# Fitting a nanobody to an RTX calcium-binding protein

The surface this nanobody covers is a stretch of helix, where small alanines lie among aspartates and a histidine, together with a neighboring loop rich in lysine. It belongs to an RTX toxin hemolysin-type calcium-binding protein from Hyphomicrobiales. All structures and binding outcomes here come from computation, not from experiments.

Target sequence: MKECSTKYQAAKGDGSAKDKKWNDFRAKFCGADAAAADKEDEADVAKTTDKEPEKATTAAPKSVKFPKAIDKKYSSEAPAKGRLHTCVDAYHAAKDAGSLGDLKWIQKGGGYWSLCNSSIKAAG

Starting nanobody: QVQLVETGGGLVQAGGSLRLSCATSGFTSSYGTRGWYRQAPGKERELVASIFSSGITDYADSVKGRFTISRDNAKNTISLEMNSLKPDDTAVYYCNIRDVFNADNDNWGQGTQVTVSS

Co-folded model of the target and the binder:
Amino acid sequence: MKECSTKYQAAKGDGSAKDKKWNDFRAKFCGADAAAADKEDEADVAKTTDKEPEKATTAAPKSVKFPKAIDKKYSSEAPAKGRLHTCVDAYHAAKDAGSLGDLKWIQKGGGYWSLCNSSIKAAG
Amino acid sequence: QVQLVETGGGLVQAGGSLRLSCATSGFTSSYGTRGWYRQAPGKERELVASIFSSGITDYADSVKGRFTISRDNAKNTISLEMNSLKPDDTAVYYCNIRDVFNADNDNWGQGTQVTVSS
Repeated sequence: MKECSTKYQAAKGDGSAKDKKWNDFRAKFCGADAAAADKEDEADVAKTTDKEPEKATTAAPKSVKFPKAIDKKYSSEAPAKGRLHTCVDAYHAAKDAGSLGDLKWIQKGGGYWSLCNSSIKAAG
Repeated sequence: QVQLVETGGGLVQAGGSLRLSCATSGFTSSYGTRGWYRQAPGKERELVASIFSSGITDYADSVKGRFTISRDNAKNTISLEMNSLKPDDTAVYYCNIRDVFNADNDNWGQGTQVTVSS
């Protein structure tokens, strides 16, 4: 809590958290609630099968990268499984880079999985 | 220039343990995934374990519960702890860093031999 409180006071000082309540800031930018949300998101990744996801109804965010082909390390797998594994790797790489924004693995209207799967299929 | 140097291979009796280490330098992409692969004679190279900077890991089914991948960001190293080794684990083990979105940025070490005697 001390580290998070320090971050909150600094953000209030530079104006970036000016109108935010302490609990909202903590949930978004600090460990416990962000970690819980990430754990749920990773649980969704872990239980995803190679069944085709529902087609996304929203456009892919322009700032998020998607693979255009099944990764060569999965070339011996069935295409649906190869797409799933390629998309999991890509999702984790983008998450590490902090480039996902608010995009989750699965979400209403199309998450990373459905958008990534479509990206691979459209290229190929 | 990306360089990867594996150490820690060798000969070990079945049931024994080894720790592989890979020193990395020169990789600049934000989209890197790091891992250990192995290739036994006459077989395709296969993923053994991978790790992201977040600490998320993935393991081949054949090594789950026996092998642990870790990374030390301060030393730019990744390691593979191999416990309960079996003759089937005999292979050349390779360290890899790959940009997930740029196939040309796929970097491999020279490999280190692991031999497990019965």

Numbering runs sequentially along each chain and follows no antibody scheme.

At the start, the binder's Tyr31 (CDR1), Phe52 and Ile56 (CDR2), and Val100 and Phe101 (CDR3) lie against the target helix between Asp89 and Ala97. The binder's Ser53 and Ser54 hydrogen-bond to target Asp96. Each step swaps binder residues in the incumbent, the best design so far.

## Step 1: Phe52 to Gly, Val100 to Met

Swapping Phe52 to Gly and Val100 to Met sharply reduces predicted binding. In the incumbent, Phe52 covers target Asp89, His92, Ala93 and Asp96, while Val100 meets target Ala90 and Ala93. Glycine removes a broad contact surface, and methionine may be too long for its spot. The variant cannot be placed reliably and is dropped.

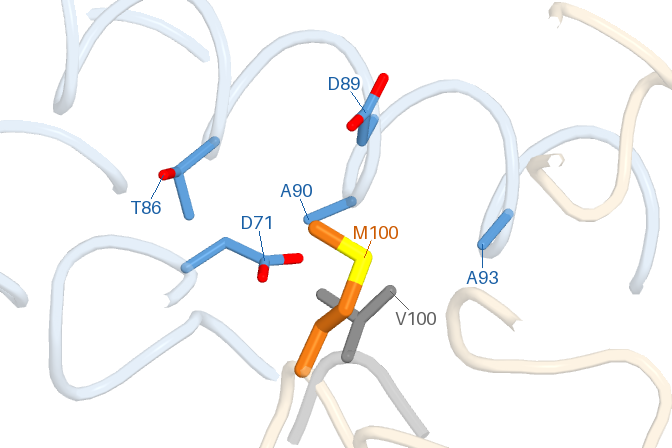
Val100 to Met near target Asp89, Ala90 and Ala93, with the old side chain gray, the new one orange and target residues blue. These views use one predicted model apiece and draw its polar contacts as dashes; a bond that most other predictions lack is treated as absent in the text.

## Step 2: Phe52 to His, Phe101 to Ile

With Phe52 to His and Phe101 to Ile, the design scores far below the incumbent. Phe101 normally spans target Lys65, Phe66, Pro67 and Ala90. Isoleucine offers less surface there, and histidine makes position 52 more polar. Either could weaken the fit, but no dependable model of the complex emerges.

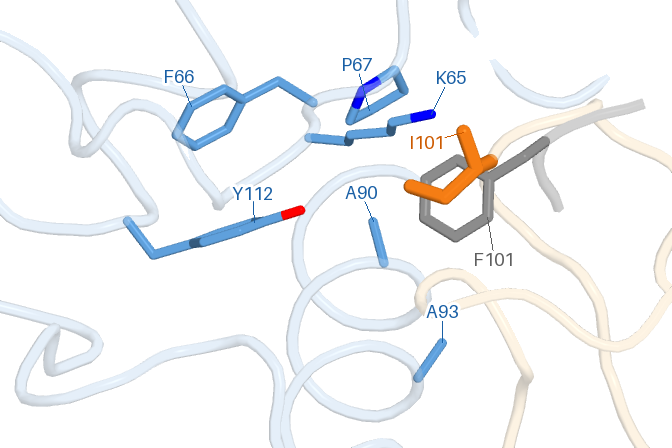
Phe101 to Ile beside target Lys65, Phe66, Pro67 and Ala90.

## Step 3: Ser54 to Asp, Val100 to Met

The pairing of Ser54 to Asp and Val100 to Met is predicted to be very harmful. Aspartate replaces a hydrogen-bond partner of target Asp96 with a like charge, which may repel it. The binder's placement is again uncertain. Met100 has now appeared in two losing designs, though never alone.

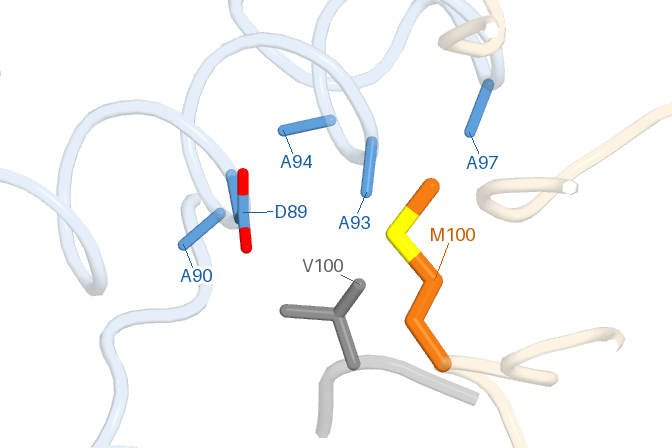
Val100 to Met, laid onto the earlier design's pose, near target Ala90 and Ala93.

## Step 4: Ser30 to Lys, Thr33 to Leu

Ser30 to Lys with Thr33 to Leu comes out ahead in the prediction. In CDR1, Ser30 only grazes target Ala93 and Ala97, and Thr33 has no lasting contact. Now Lys30 rests against Ala97, and Leu33 reaches target Asp89. The longer side chains plausibly add enough buried surface to offset a backbone hydrogen bond lost between binder Ser54 and target Asp96. Both swaps enter the incumbent.

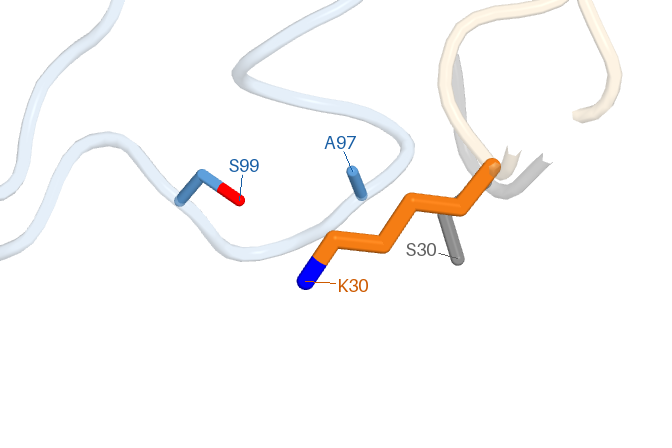
Ser30 to Lys beside target Ala97 and Ser99.

## Step 5: Tyr31 to Leu, Arg98 to Gln

Predicted binding falls steeply with Tyr31 to Leu and Arg98 to Gln. The incumbent's Tyr31 lies across target Lys65, Ala93, Ala94 and Ala97 and hydrogen-bonds to Ser99. Its Arg98, in CDR3, forms a salt bridge with target Asp71. The variant gives up both a ring and a charge, and its position on the target is unresolved.

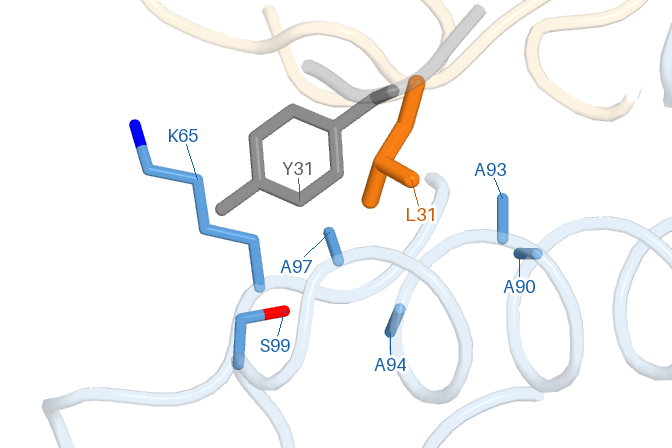
Tyr31 to Leu among target Lys65, Ala93, Ala94, Ala97 and Ser99.

## Step 6: Lys30 to Phe, Ser54 to Pro

Lys30 to Phe and Ser54 to Pro put the design far behind in the prediction. A rigid ring replaces the flexible chain against target Ala97. Proline cannot donate serine's hydrogen bond to target Asp96 and may distort CDR2. Without a trustworthy modelled complex, these explanations remain guesses.

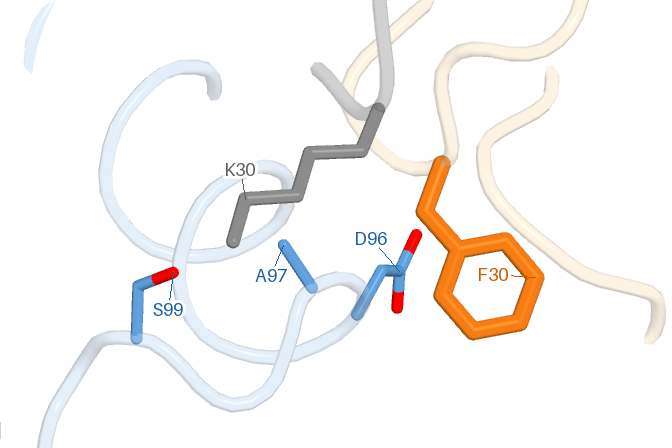
Lys30 to Phe, laid onto the earlier design's pose, near target Asp96, Ala97 and Ser99.

## Step 7: Tyr31 to Phe, Asp106 to Glu

Tyr31 to Phe plus Asp106 to Glu leaves predicted binding essentially unchanged. Phe31 touches the same target residues as tyrosine but loses the hydrogen bond to Ser99. In CDR3, Glu106 keeps aspartate's salt bridge to target Lys72. This suggests that the ring at 31 matters more than its hydroxyl. Neither swap is retained.

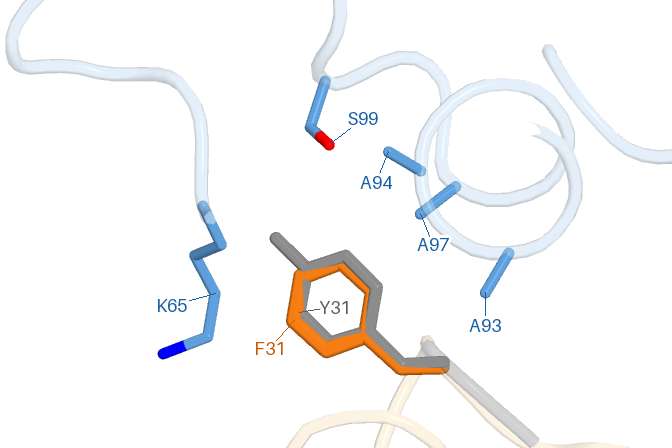
Tyr31 to Phe, with the old binder laid onto the new pose, near target Lys65, Ala94 and Ser99.

## Step 8: Phe52 to Ile, Ser54 to Arg

Swapping Phe52 to Ile and Ser54 to Arg improves predicted binding. Ile52 preserves the contacts with target Asp89, His92 and Ala93, so a ring appears unnecessary here. Arg54 finds no steady partner, and both it and binder Ser53 lack the earlier hydrogen bonds to target Asp96, although Ser53 still touches that residue. The contacts do not explain the gain. This variant becomes the incumbent.

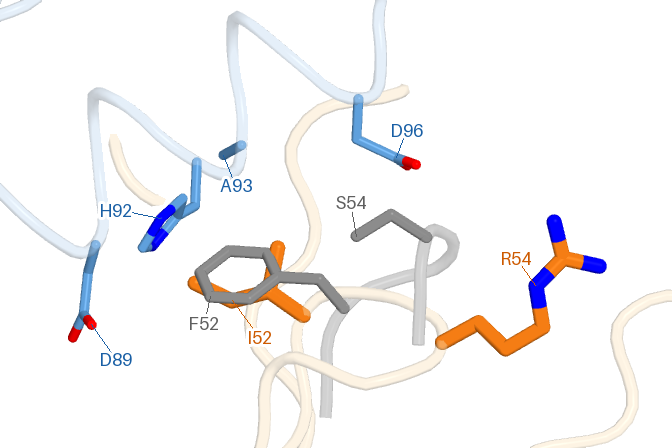
Phe52 to Ile and Ser54 to Arg near target Asp89, His92, Ala93 and Asp96.

## Step 9: Asp58 to Thr, Asp106 to Ile

A design carrying Asp58 to Thr and Asp106 to Ile scores far below the incumbent. Asp58, at the end of CDR2, pairs with target Lys73, and Asp106 pairs with target Lys72. Neither neutral replacement holds a contact. The lost salt bridges probably account for the drop, since this basic loop suits acidic partners.

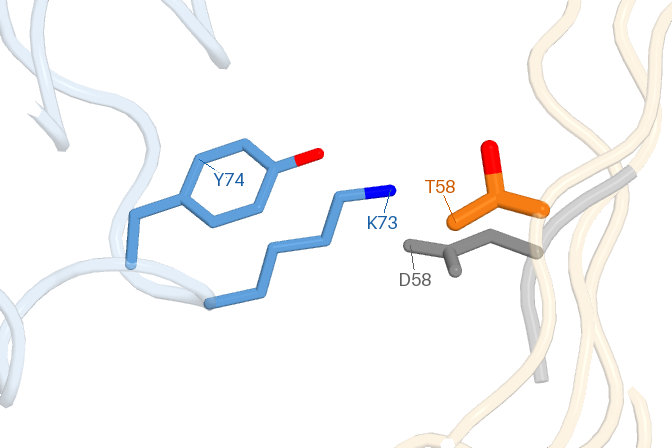
Asp58 to Thr beside target Lys73 and Tyr74.

## Step 10: Val100 to Thr, Asp104 to Trp

Val100 to Thr together with Asp104 to Trp greatly reduces predicted binding. Threonine resembles valine in shape but brings a hydroxyl to target Ala90 and Ala93, whose methyl groups cannot hydrogen-bond. Asp104 has no stable target contact, though a bulky tryptophan could disturb CDR3. The variant settles into no convincing position.

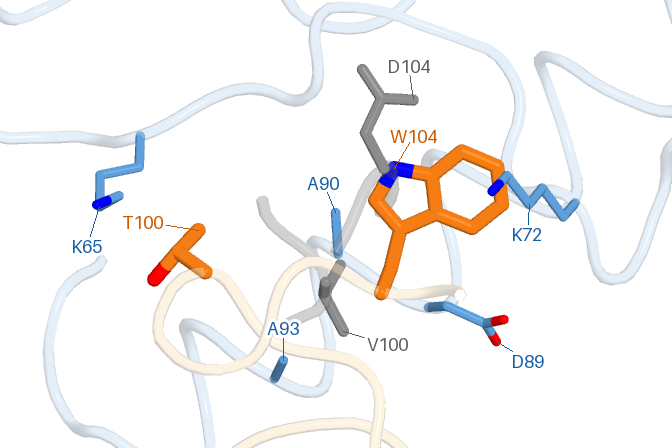
Val100 to Thr and Asp104 to Trp, laid onto the earlier design's pose, near target Lys72, Ala90 and Ala93.

## Step 11: Ile52 to Tyr, Asp106 to Thr

Ile52 to Tyr with Asp106 to Thr comes out far behind in the prediction. Tyr52 trades contact with target Asp89 for Asp96, and Thr106 loses the salt bridge to target Lys72. Binder Ser53 regains its hydrogen bond to Asp96. However, binder Leu47 and Ser50 let go of target Lys73, which now sits near the like-charged binder Arg98, suggesting a shifted fit.

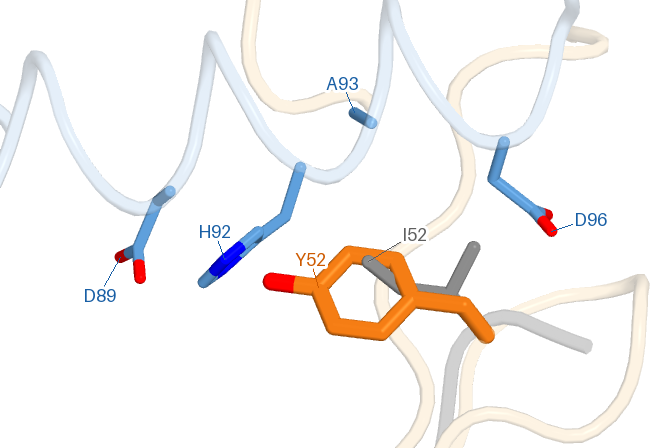
Ile52 to Tyr, with the old binder laid onto the new pose, near target Asp89, His92, Ala93 and Asp96.

## Step 12: Lys30 to Val, Ile52 to Tyr

Lys30 to Val and Ile52 to Tyr are predicted to be strongly harmful together. Val30 still touches target Ala97, but Tyr52 again misses target Asp89. Binder Tyr31 leaves target Ser99, and binder Arg98 again nears target Lys73. New hydrogen bonds from binder Ser53 and Arg54 to target Asp96 and Lys95 do not compensate. The recurring shift points toward Tyr52. Since phenylalanine is accommodated here, the added hydroxyl may be the obstacle.

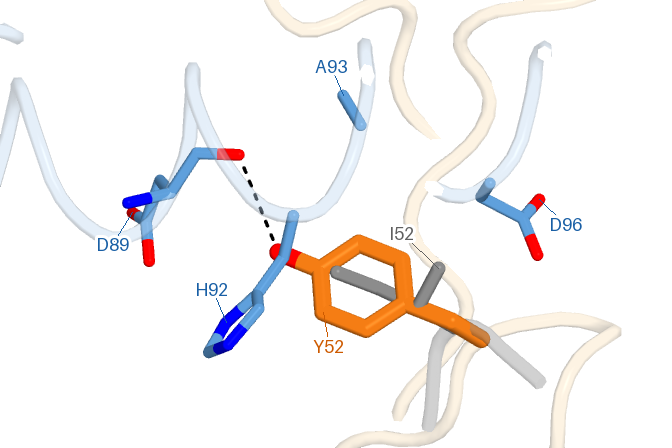
Ile52 to Tyr, with the old binder laid onto the new pose, beside target Asp89, His92 and Ala93.

## Step 13: Tyr31 to Leu, Ala103 to Asn

Predicted binding is much reduced by Tyr31 to Leu and Ala103 to Asn. Leu31 keeps only target Ala93 from tyrosine's broad footprint. In CDR3, Asn103 fits against target Asp71 and Lys72, which alanine merely brushes, and hydrogen-bonds to the target backbone at Ile70 and Lys72. Losing the ring likely outweighs those additions, consistent with steps 5 and 7.

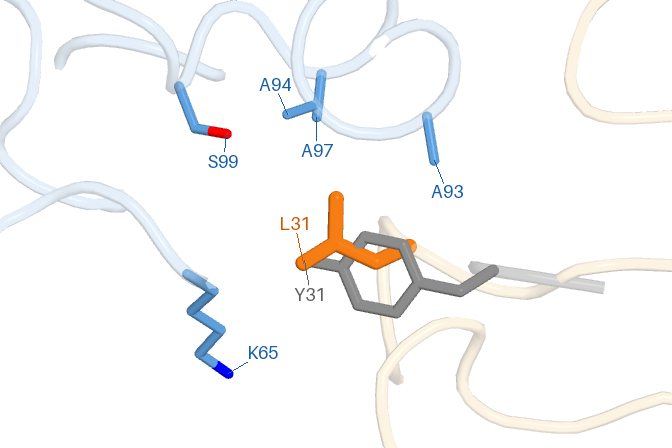
Tyr31 to Leu near target Lys65, Ala93, Ala94, Ala97 and Ser99.

## Step 14: Asp58 to Ala, Asp104 to Gln

With Asp58 to Ala and Asp104 to Gln, the design scores below the incumbent. Ala58 forfeits the salt bridge to target Lys73, while position 104 stays out of steady contact. Binder Leu33 gains contact with Lys73, and binder Arg98 with target Asp71. The missing ion pair is the likelier cause, and the milder drop than in step 9 fits with Asp106 being retained.

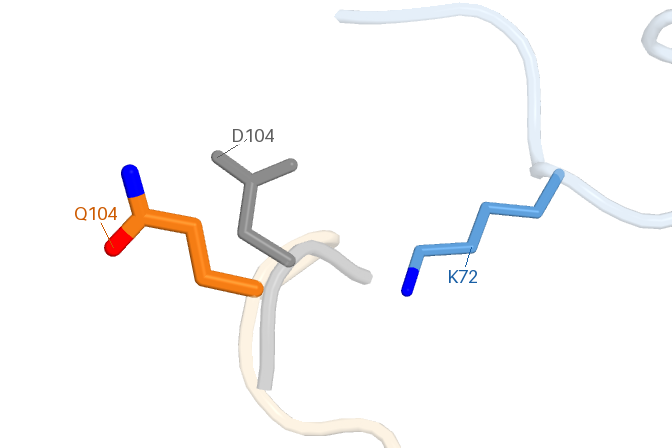
Asp104 to Gln near target Lys72.

## Step 15: Val100 to Ile, Asp106 to Glu

Val100 to Ile with Asp106 to Glu is predicted to be helpful. Ile100 keeps target Ala93 and exchanges Ala90 for Asp89. Glu106 maintains the salt bridge to target Lys72, perhaps tempering the like charge of binder Arg98, which now touches that lysine. Glu106 also appears in the neutral step 7, hinting that isoleucine's extra carbon helps, but no variant isolates it. Both swaps are kept.

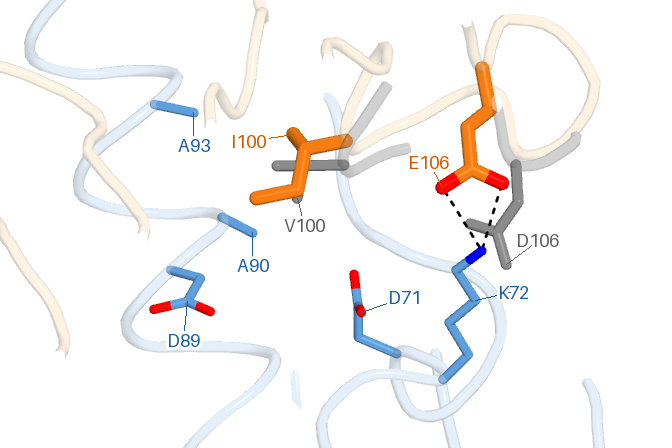
Val100 to Ile and Asp106 to Glu near target Lys72, Asp89, Ala90 and Ala93.

## The resulting design

The step 15 design is the best overall and scores far above the start, with a confidently modelled interface. It carries Lys30, Leu33, Ile52, Arg54, Ile100 and Glu106, although Leu33 and Arg54 make no steady target contact in the final model.

Final nanobody: QVQLVETGGGLVQAGGSLRLSCATSGFTSKYGLRGWYRQAPGKERELVASIISRGITDYADSVKGRFTISRDNAKNTISLEMNSLKPDDTAVYYCNIRDIFNADNENWGQGTQVTVSS

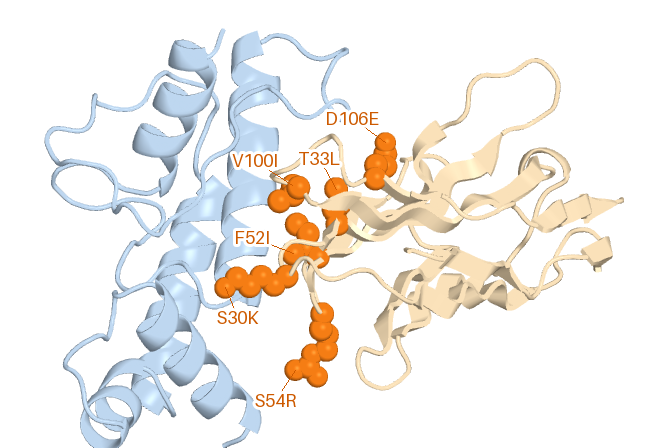
The whole final complex, with the target pale blue, the binder pale orange and side chains that differ from the start as orange spheres.

## What this target wants from a binder

Over the target helix, the predictions favor nonpolar side chains of suitable size. These are an aromatic ring at binder position 31 over target Ala94 and Ala97, and isoleucines at 52 and 100 around target Asp89 and Ala93. Binder Phe101 bridges the helix and the target's Lys65 to Pro67 stretch, while Lys30 and Ile56 add contacts with target Ala97 and His92.

Around the edges, the predictions favor complementary charge: an acid at binder 58 for target Lys73, and aspartate or glutamate at 106 for target Lys72. The final model also pairs binder Arg98 with target Asp71, and the binder's framework Arg71 with target Asp96.

They disfavor neutralizing those acids, leucine at 31, and tyrosine at 52. Glycine or histidine at 52, methionine or threonine at 100, and aspartate or proline at 54 also occur only in losing designs. Because every swap comes with a partner, these preferences remain inferences.